The binder, an antibody Fv, covered a mostly helical patch on a DUF3240 domain-containing protein from Helicobacter. Two helical stretches and a short loop made up this surface, where methionine, leucine and alanine lay among charged and polar side chains. All structures and binding outcomes described here were predicted by computation, and none was measured in a laboratory.

Target sequence: MVILEVYADMKLKDMIVDHLLEHGHDYFYFFECFEYAAISLLKSEKEQVSGRKDYGLFKLYLEQAQVDKLAQELQALSQEIALYLLPSVAKFPT

Starting design: VH: QVQLVQSGAEVKKPGSSVKVSCKTSGGTSSNPAINWVRQAPGQGPEWMGRVFPDVDLTNYAQKFQGRITITADKSTSTAYMELSSLTSEDTAIYYCARGKKRFELLNFAYWGQGTLVTVSS VL: QSVLTQPPSASGTPGQRVTISCSGSSSNIGGNLVNWYQHLPGTAPKLLMSSNDKRPSGVPARFSGSKSGTSASLAISGLRSEDEADYYCASFDSSLFAWVFGGGTKLTVL

The two are predicted to dock like this:
């Protein structure tokens, strides 16, 4: 089991949620956050004033067989999606 | 049952612009991304860009950046591709295309009938 | 100018097996799924193979696809005259952030 972290601009939140649900990912966690970046990397006037982007983080706990297709679909959705594959520790039994 | 119906053929002069429409009819739509692909005589297909109608998000191939505008009107289920500063190298058949579902981005299952654009002086 | 490389032509006789190659790079075929389109003159392209080796509904079982490294292949067994068409491979290219196509292979059935 691995963790897929999906960092994306907040404007993509609803698209990513819908994508995940459409492809059978019924449970995942979402966190609101900010991406801080150099002003030269920020594209909108709001972002250039604040020095950051409104961002979100999805955490999905996946079997490795599920990762490649999901990652490729998300990569094809936007250049502004960053994906990180993390090893996971054992989940407590429920 | 899903059909993509495009506007008719166009003849244009160099330096002008063309705007091609693509209307979705039939089926239940979740407003999938509408892609634009052209094919010039003797060449392979060329992806030009796309629009996600629900969020008005667009992506353009670098080759067309600055000359292309892709838009969508959700109320009429119609997408538009406008290409400016036409040259004879823009003579091609222009297609709209989409996946089966809103986020089936990796293939194009549905295609319009194509719109021939001829640029001649 | 096509990003993906295909032979410009292929031929076979009815009943034979023909393969069409498609060569790309790590930014497209190497890291992404491959699709194949069949294109008959005067019509729109038709999705023939998706996700490297999946046949859409209505595509005969004599069509098969595969991918290895940065290359893909379409195989047609039991060749028929109705298979005479142009065939295009396609993939997403993550470096270009674009869909890229091969130049096409014109298949002739002798």
């Amino acid at each position: 089991m691995v963790i897929l972290e999906v960092y994306a601009d907040m404007k993509l939140k609803d698209m990513i949620v819908d994508h995940l649900l459409e492809h059978g990912h019924d449970y995942f966690y979402f966190f609101e956050c900010f991406e801080y970046a150099a002003i030269s990397l920020l594209k909108s006037e709001k972002e250039q004033v604040s020095g950051r982007k409104d961002y979100g983080l999805f955490k999905l706990y996946l079997e490795q067989a599920q990762v490649d297709k999901l990652a490729q679909e998300l990569q094809a959705l936007s250049q502004e999606i960053a994906l990180y594959l993390l090893p996971s520790v054992a989940k407590f039994p429920t | 049952q899903v059909q993509l119906v495009q506007s008719g053929a166009e003849v244009k002069k160099p330096g002008s612009s063309v705007k091609v429409s693509c209307k979705t009819s039939g089926g239940t739509s979740s407003n999938p991304a509408i892609n634009w692909v052209r094919q010039a005589p003797g060449q392979g297909p060329e992806w030009m860009g796309r629009v996600f109608p629900d969020v008005d998000l667009t992506n353009y191939a670098q080759k067309f950046q600055g000359r292309i505008t892709i838009t969508a009107d959700k109320s009429t289920s119609t997408a538009y591709m406008e290409l400016s500063s036409l040259t004879s190298e823009d003579t091609a058949i222009y297609y709209c295309a989409r996946g089966k579902k809103r986020f089936e981005l990796l293939n194009f299952a549905y295609w319009g009938q194509g719109t021939l654009v001829t640029v001649s002086s | 100018q096509s990003v993906l490389t295909q032979p410009p032509s292929a031929s076979g006789t009815p009943g034979q097996r023909v393969t069409i190659s498609c060569s790309g790079s790590s930014s497209n075929i190497g890291g992404n799924l491959v699709n194949w389109y069949q294109h008959l003159p005067g019509t729109a392209p038709k999705l023939l193979m998706s996700s490297n080796d999946k046949r859409p509904s209505g595509v005969p079982a004599r069509f098969s696809g595969s991918k290895s490294g940065t290359s893909a292949s379409l195989a047609i067994s039991g060749l028929r005259s109705e298979d005479e068409a142009d065939y295009y491979c396609a993939s997403f290219d993550s470096s270009l952030f674009a869909w890229v196509f091969g130049g096409g292979t014109k298949l002739t059935v002798l």

Numbering is sequential along each chain, with no antibody numbering scheme. Binder residues are marked heavy or light, and all others belong to the target. Each step was built on and compared with the current lead, initially the starting design.

## Step 1: light F97H

The replacement light F97H was inferior by the score. In CDR-L3, light Phe97 had rested against Ala76, Ser78 and Gln79, where the target's helix runs into a loop. The variant could not be placed with confidence, so its contacts were unknown. The smaller, more polar histidine may have covered this spot less well.

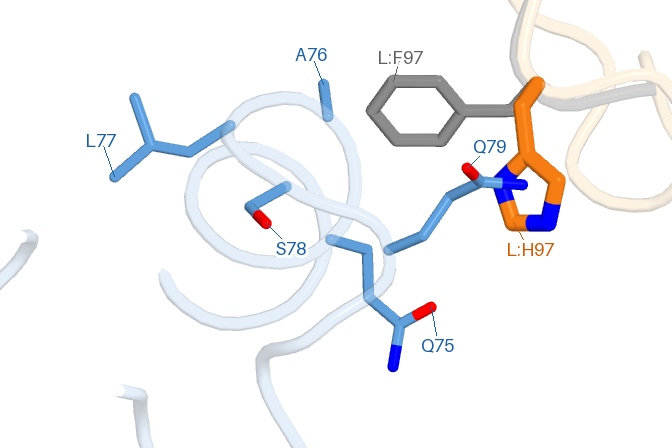
Light F97H overlaid on the earlier pose near target Ala76, Ser78 and Gln79, with the old side chain gray, the new one orange and the target's residues blue. Dashes in these pictures mark polar contacts in a single prediction; the text goes by what most predictions agree on, which may be fewer bonds.

## Step 2: heavy S29F and E104R

Together, heavy S29F and E104R were inferior by the score. Heavy Ser29 in CDR-H1 had made no consistent target contact, and heavy Glu104 in CDR-H3 had only grazed Glu73. Arginine might seem a natural partner for that acid, but no reliable pose emerged, and the sparse old contacts did not explain the decline.

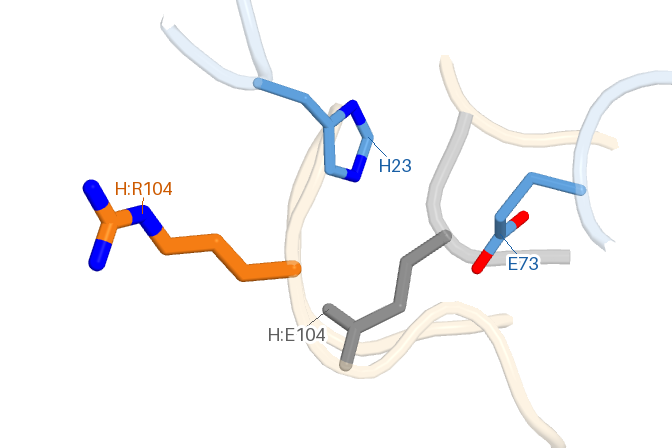
Heavy E104R overlaid on the earlier pose, with target His23 and Glu73.

## Step 3: heavy L105W

Heavy L105W proved far superior by the score and became the current lead. The leucine in CDR-H3 had contacted Ala76 and Leu77. Tryptophan kept both, reached Met15, His19, Glu73 and Leu74, and hydrogen-bonded to the Glu73 backbone. Its broad ring, carrying an NH donor, appeared well suited to bridging the two helical stretches. That evidently outweighed losing two contacts with Gln72, the packing of heavy Leu106 and a backbone hydrogen bond from light Leu33.

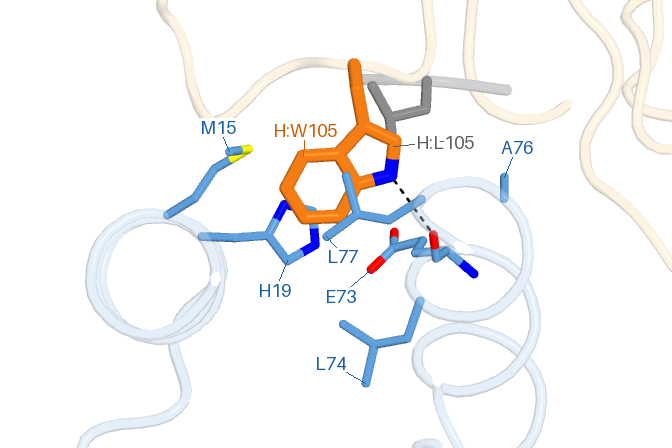
Heavy L105W among target Met15, His19, Glu73, Leu74, Ala76 and Leu77.

## Step 4: heavy W105A and light L33I

Pairing heavy W105A with light L33I gave a design far inferior by the score, with no dependable pose. Alanine's methyl group could neither span the surface under heavy Trp105 nor donate its hydrogen bond. Light Leu33 in CDR-L1 had only brushed Lys69, Gln72 and Glu73, so losing the ring was the likelier cause, though the two were not tested apart.

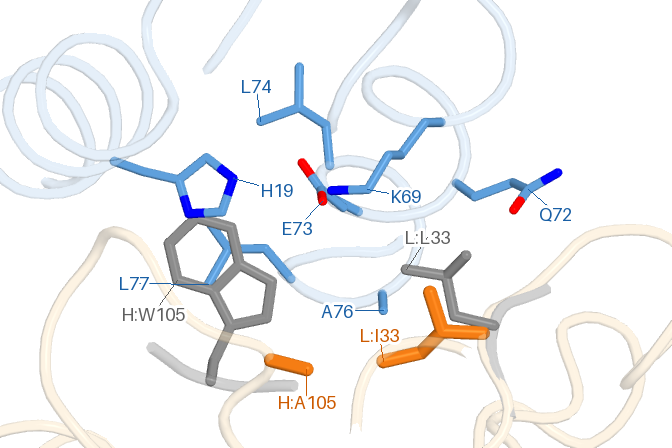
Heavy W105A and light L33I overlaid on the earlier pose, with target His19, Lys69, Gln72, Glu73 and Leu77.

## Step 5: heavy R50Y and light N32E

By the score, heavy R50Y with light N32E was far inferior. In CDR-H2, heavy Tyr50 preserved the arginine's hydrogen bonds to the backbone of Ala76 and Leu77. Light Glu32 in CDR-L1 bonded to Gln72, which the asparagine had hardly reached. Heavy Leu57 gained packing on Leu12 and Met15, and heavy Asn59 bonded to the Leu77 backbone.

However, heavy Arg102 lost its salt bridge to Asp18, and heavy Trp105 left Met15 and His19. The new contacts seemed to come at the expense of more valuable ones in CDR-H3.

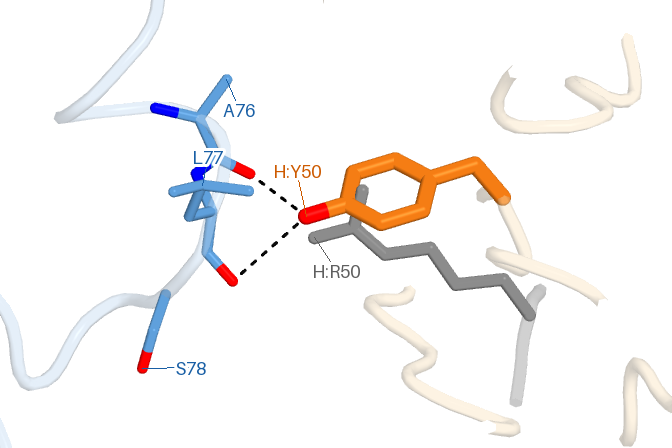
Heavy R50Y beside target Ala76, Leu77 and Ser78.

## Step 6: heavy L57F

The single replacement heavy L57F came out far inferior by the score. The CDR-H2 leucine had lain in faint contact with Lys11, Leu12 and Leu77. A rigid phenyl ring may have crowded this edge, but without a trustworthy pose the reason stayed uncertain.

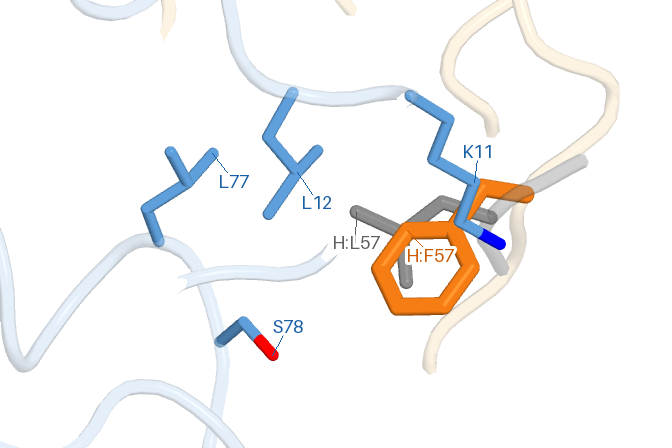
Heavy L57F overlaid on the earlier pose near target Lys11, Leu12 and Leu77.

## Step 7: heavy L106T and light G31S

Heavy L106T plus light G31S was superior by the score, and both were carried forward. In CDR-H3, heavy Thr106 packed against Glu73 as the leucine had, offering a smaller, more polar neighbor to the acid. In CDR-L1, light Gly31 had scarcely met Gln72, whereas serine made backbone hydrogen bonds to Gln72 and Gln75. Serine may have steadied the loop, but either replacement could have supplied the gain.

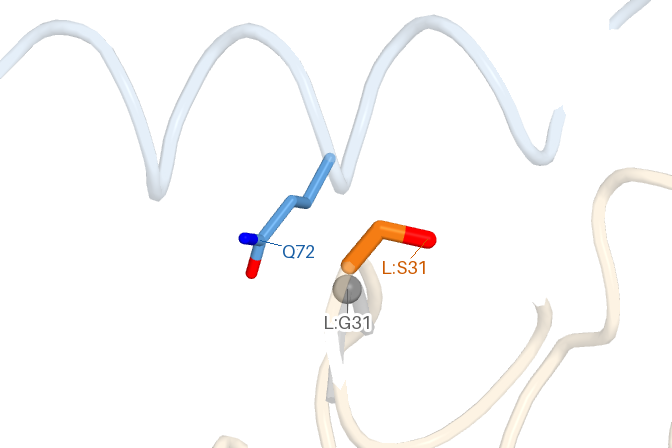
Light G31S next to target Gln72.

## Step 8: light N32S and L33F

With light N32S and L33F, the design was superior by the score and took over as the current lead. Light Asn32 had hydrogen-bonded to Gln75, while serine merely skimmed Gln72. Light Phe33 lay against Gln72 and Glu73 but dropped the leucine's contact with Lys69. Light Ser31 also lost its backbone bond to Gln75. The flat ring may have fitted the long polar side chains better, but the contacts alone did not account for the improvement.

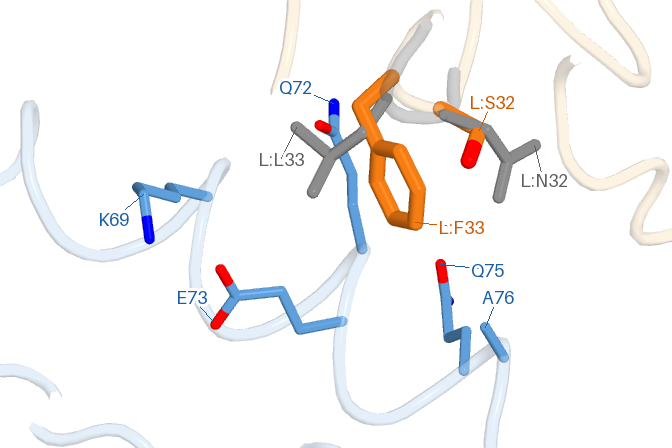
Light L33F and N32S with target Lys69, Gln72, Glu73 and Gln75.

## Step 9: light F92G

Light F92G left the design far inferior by the score. The phenylalanine in CDR-L3 had covered Ala76, and the glycine variant found no convincing pose. Removing the side chain probably opened a gap over that small hydrophobic residue and may have loosened the loop.

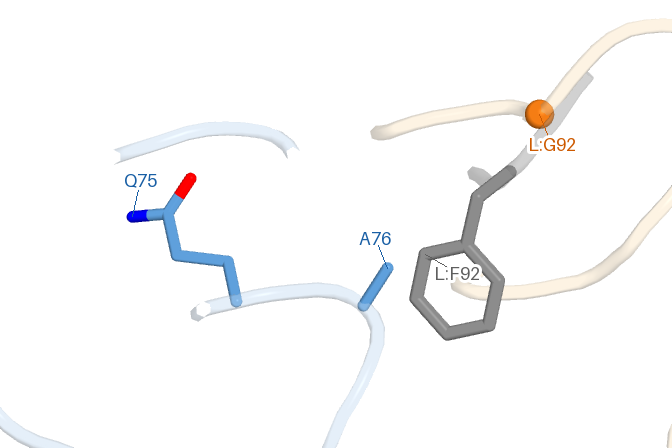
Light F92G near target Gln75 and Ala76.

## Step 10: heavy V55Y and light S32Q

The combination of heavy V55Y and light S32Q was inferior by the score. Heavy Val55 in CDR-H2 had packed against Lys11 and Met15, and tyrosine kept only Met15 while hydrogen-bonding to Asp18. Light Gln32 bonded to Gln75, heavy Leu57 reached Met15, and light Phe33 added packing on Lys69 and a backbone bond to Gln72.

Meanwhile, the salt bridge from heavy Arg102 to Asp18 disappeared, as did the backbone bond from heavy Phe103 to His19. Tyrosine may have competed with arginine for Asp18. Even separating the like charges of heavy Glu104 and target Glu22 did not compensate.

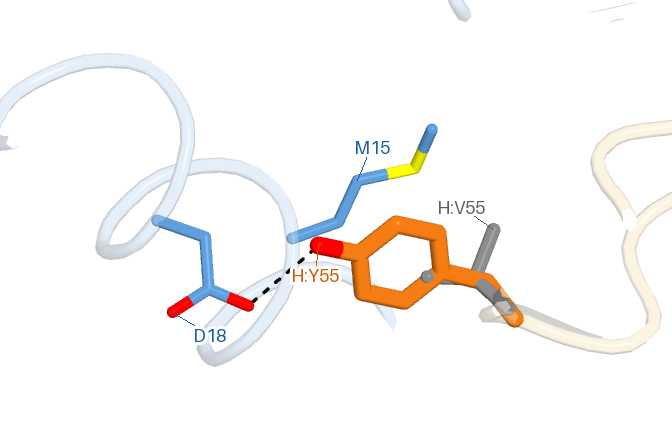
Heavy V55Y by target Met15 and Asp18, with the old binder overlaid on the new pose.

## Step 11: light F92I

By the score, light F92I was inferior. Isoleucine still touched Ala76, light Phe33 joined it there, and heavy Phe103 reached Asp14. But heavy Phe103 lost its packing on His19 and Glu22 and its backbone bond to His19. Light Phe92 therefore seemed to help position CDR-H3, a role that a branched side chain filled only partly.

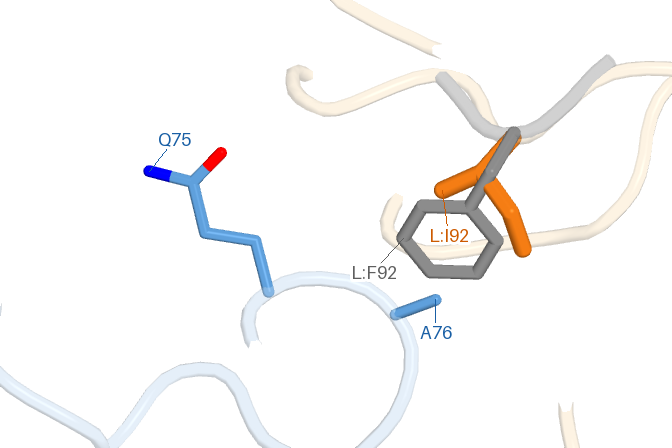
Light F92I facing target Gln75 and Ala76.

## Step 12: heavy W105L and light F97Y

Heavy W105L alongside light F97Y was far inferior by the score, and its pose was unresolved. Returning to leucine presumably surrendered the reach and hydrogen bond gained in step 3. Tyrosine added a hydroxyl to the ring that had lain on Ala76, Ser78 and Gln79, but its own effect could not be separated.

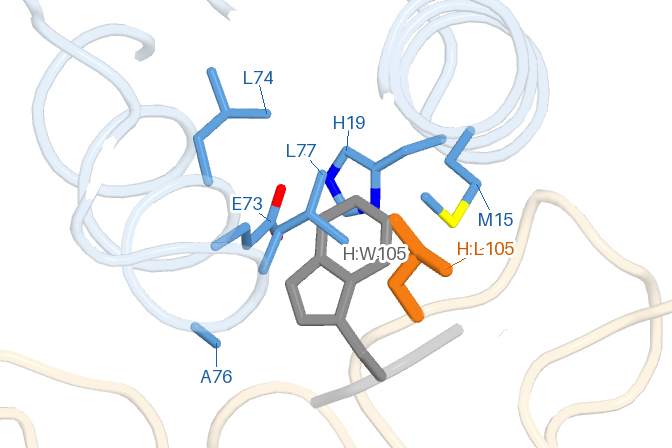
Heavy W105L with target Met15, His19, Glu73, Leu74, Ala76 and Leu77.

## Step 13: heavy W105I and light S31G

The variant carrying heavy W105I and light S31G was far inferior by the score. Of the tryptophan's partners, heavy Ile105 retained only Leu77, and heavy Phe103 came away from His19 and Glu22. Light Gly31 grazed Gln72 and Gln75 just as the serine had. This pointed to the missing tryptophan as the main cost, suggesting that hydrophobicity without its breadth was insufficient.

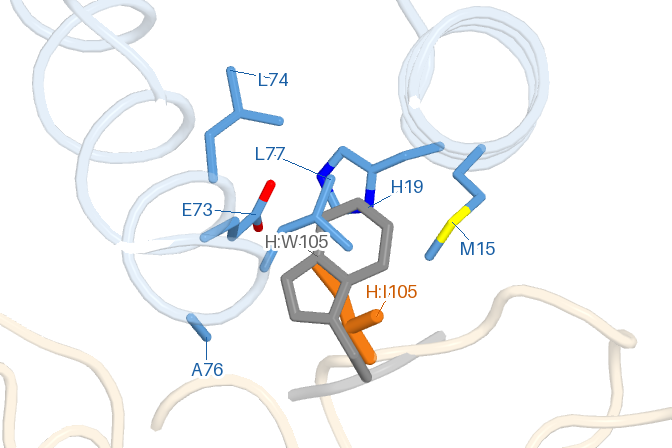
Heavy W105I amid target Met15, His19, Glu73, Leu74, Ala76 and Leu77.

## Step 14: light S32R and F33Y

Light S32R and F33Y yielded a design far inferior by the score. Light Arg32 packed against Gln75, going beyond the serine's faint touch on Gln72. Light Tyr33 traded Glu73 for Lys69, stayed on Gln72, and formed hydrogen bonds involving the Lys69 backbone and, through its own backbone, Gln72. Heavy Lys101 engaged Glu22, while heavy Glu104 moved away from it.

Yet heavy Arg102 lost the Asp18 salt bridge and heavy Trp105 lost Leu74. The bulkier CDR-L1 may have shifted the binder at the expense of these central contacts.

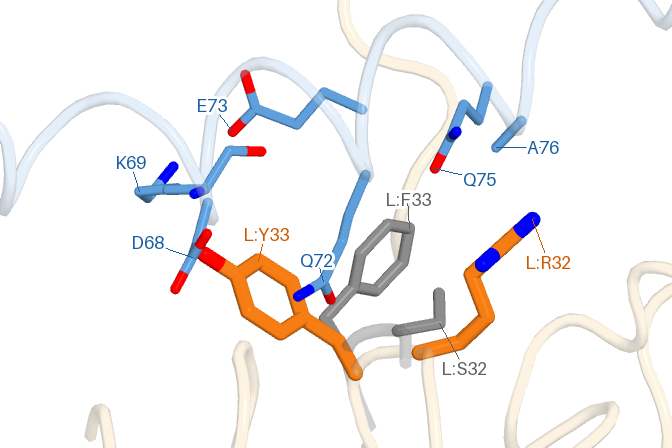
Light F33Y and S32R with target Lys69, Gln72, Glu73 and Gln75.

## Step 15: heavy V55A and light F97H

Heavy V55A combined with light F97H was far inferior by the score and had no reliable placement. Alanine shortened the side chain that had packed against Lys11 and Met15, while histidine replaced the phenyl ring over Ala76, Ser78 and Gln79. Light F97H alone had cost less in step 1, hinting that the valine mattered too, although the current lead had changed in between.

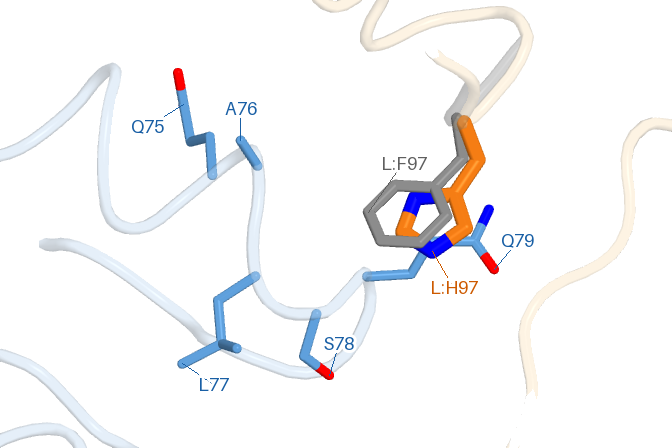
Light F97H overlaid on the earlier pose beside target Ala76, Ser78 and Gln79.

## What the predictions favored

The best design came from step 8 and carried heavy L105W and L106T with light G31S, N32S and L33F. It was far superior by the score to the start, and its predicted interface was moderately confident.

Final design: VH: QVQLVQSGAEVKKPGSSVKVSCKTSGGTSSNPAINWVRQAPGQGPEWMGRVFPDVDLTNYAQKFQGRITITADKSTSTAYMELSSLTSEDTAIYYCARGKKRFEWTNFAYWGQGTLVTVSS VL: QSVLTQPPSASGTPGQRVTISCSGSSSNIGSSFVNWYQHLPGTAPKLLMSSNDKRPSGVPARFSGSKSGTSASLAISGLRSEDEADYYCASFDSSLFAWVFGGGTKLTVL

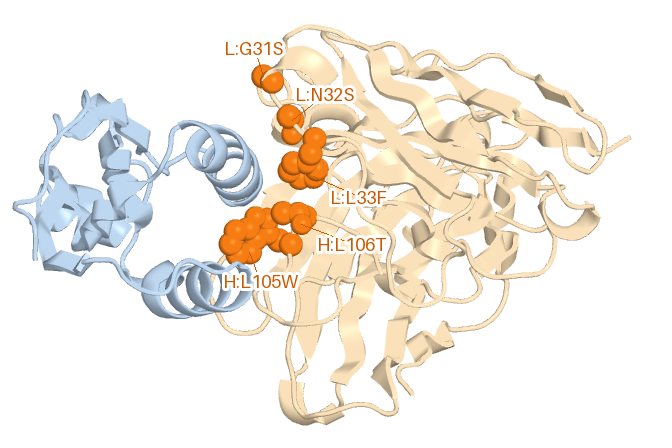
The whole final complex, with the target pale blue, the binder pale orange and the side chains that differ from the start as orange spheres.

Above all, the predictions favored tryptophan at heavy 105, spanning Met15, His19, Leu74, Ala76 and Leu77 and bonding to the Glu73 backbone. Beside it, heavy Phe103 lay along His19 and heavy Arg102 paired with Asp18. Phenylalanines at light 92 and 97 covered the Ala76 region. In CDR-H2, the favored design kept heavy Arg50 on the target's backbone, heavy Phe52 on Met15 and Leu77, and moderate aliphatic side chains at heavy 55 and 57. Near Gln72 and Glu73, small polar residues at heavy 106 and light 31 and 32 accompanied light Phe33, though these were tested only in pairs.

The predictions disfavored smaller side chains at heavy 105 or light 92, histidine at light 97 and phenylalanine at heavy 57. Designs that gained peripheral hydrogen bonds while losing the Asp18 salt bridge and other CDR-H3 contacts were consistently predicted to be inferior.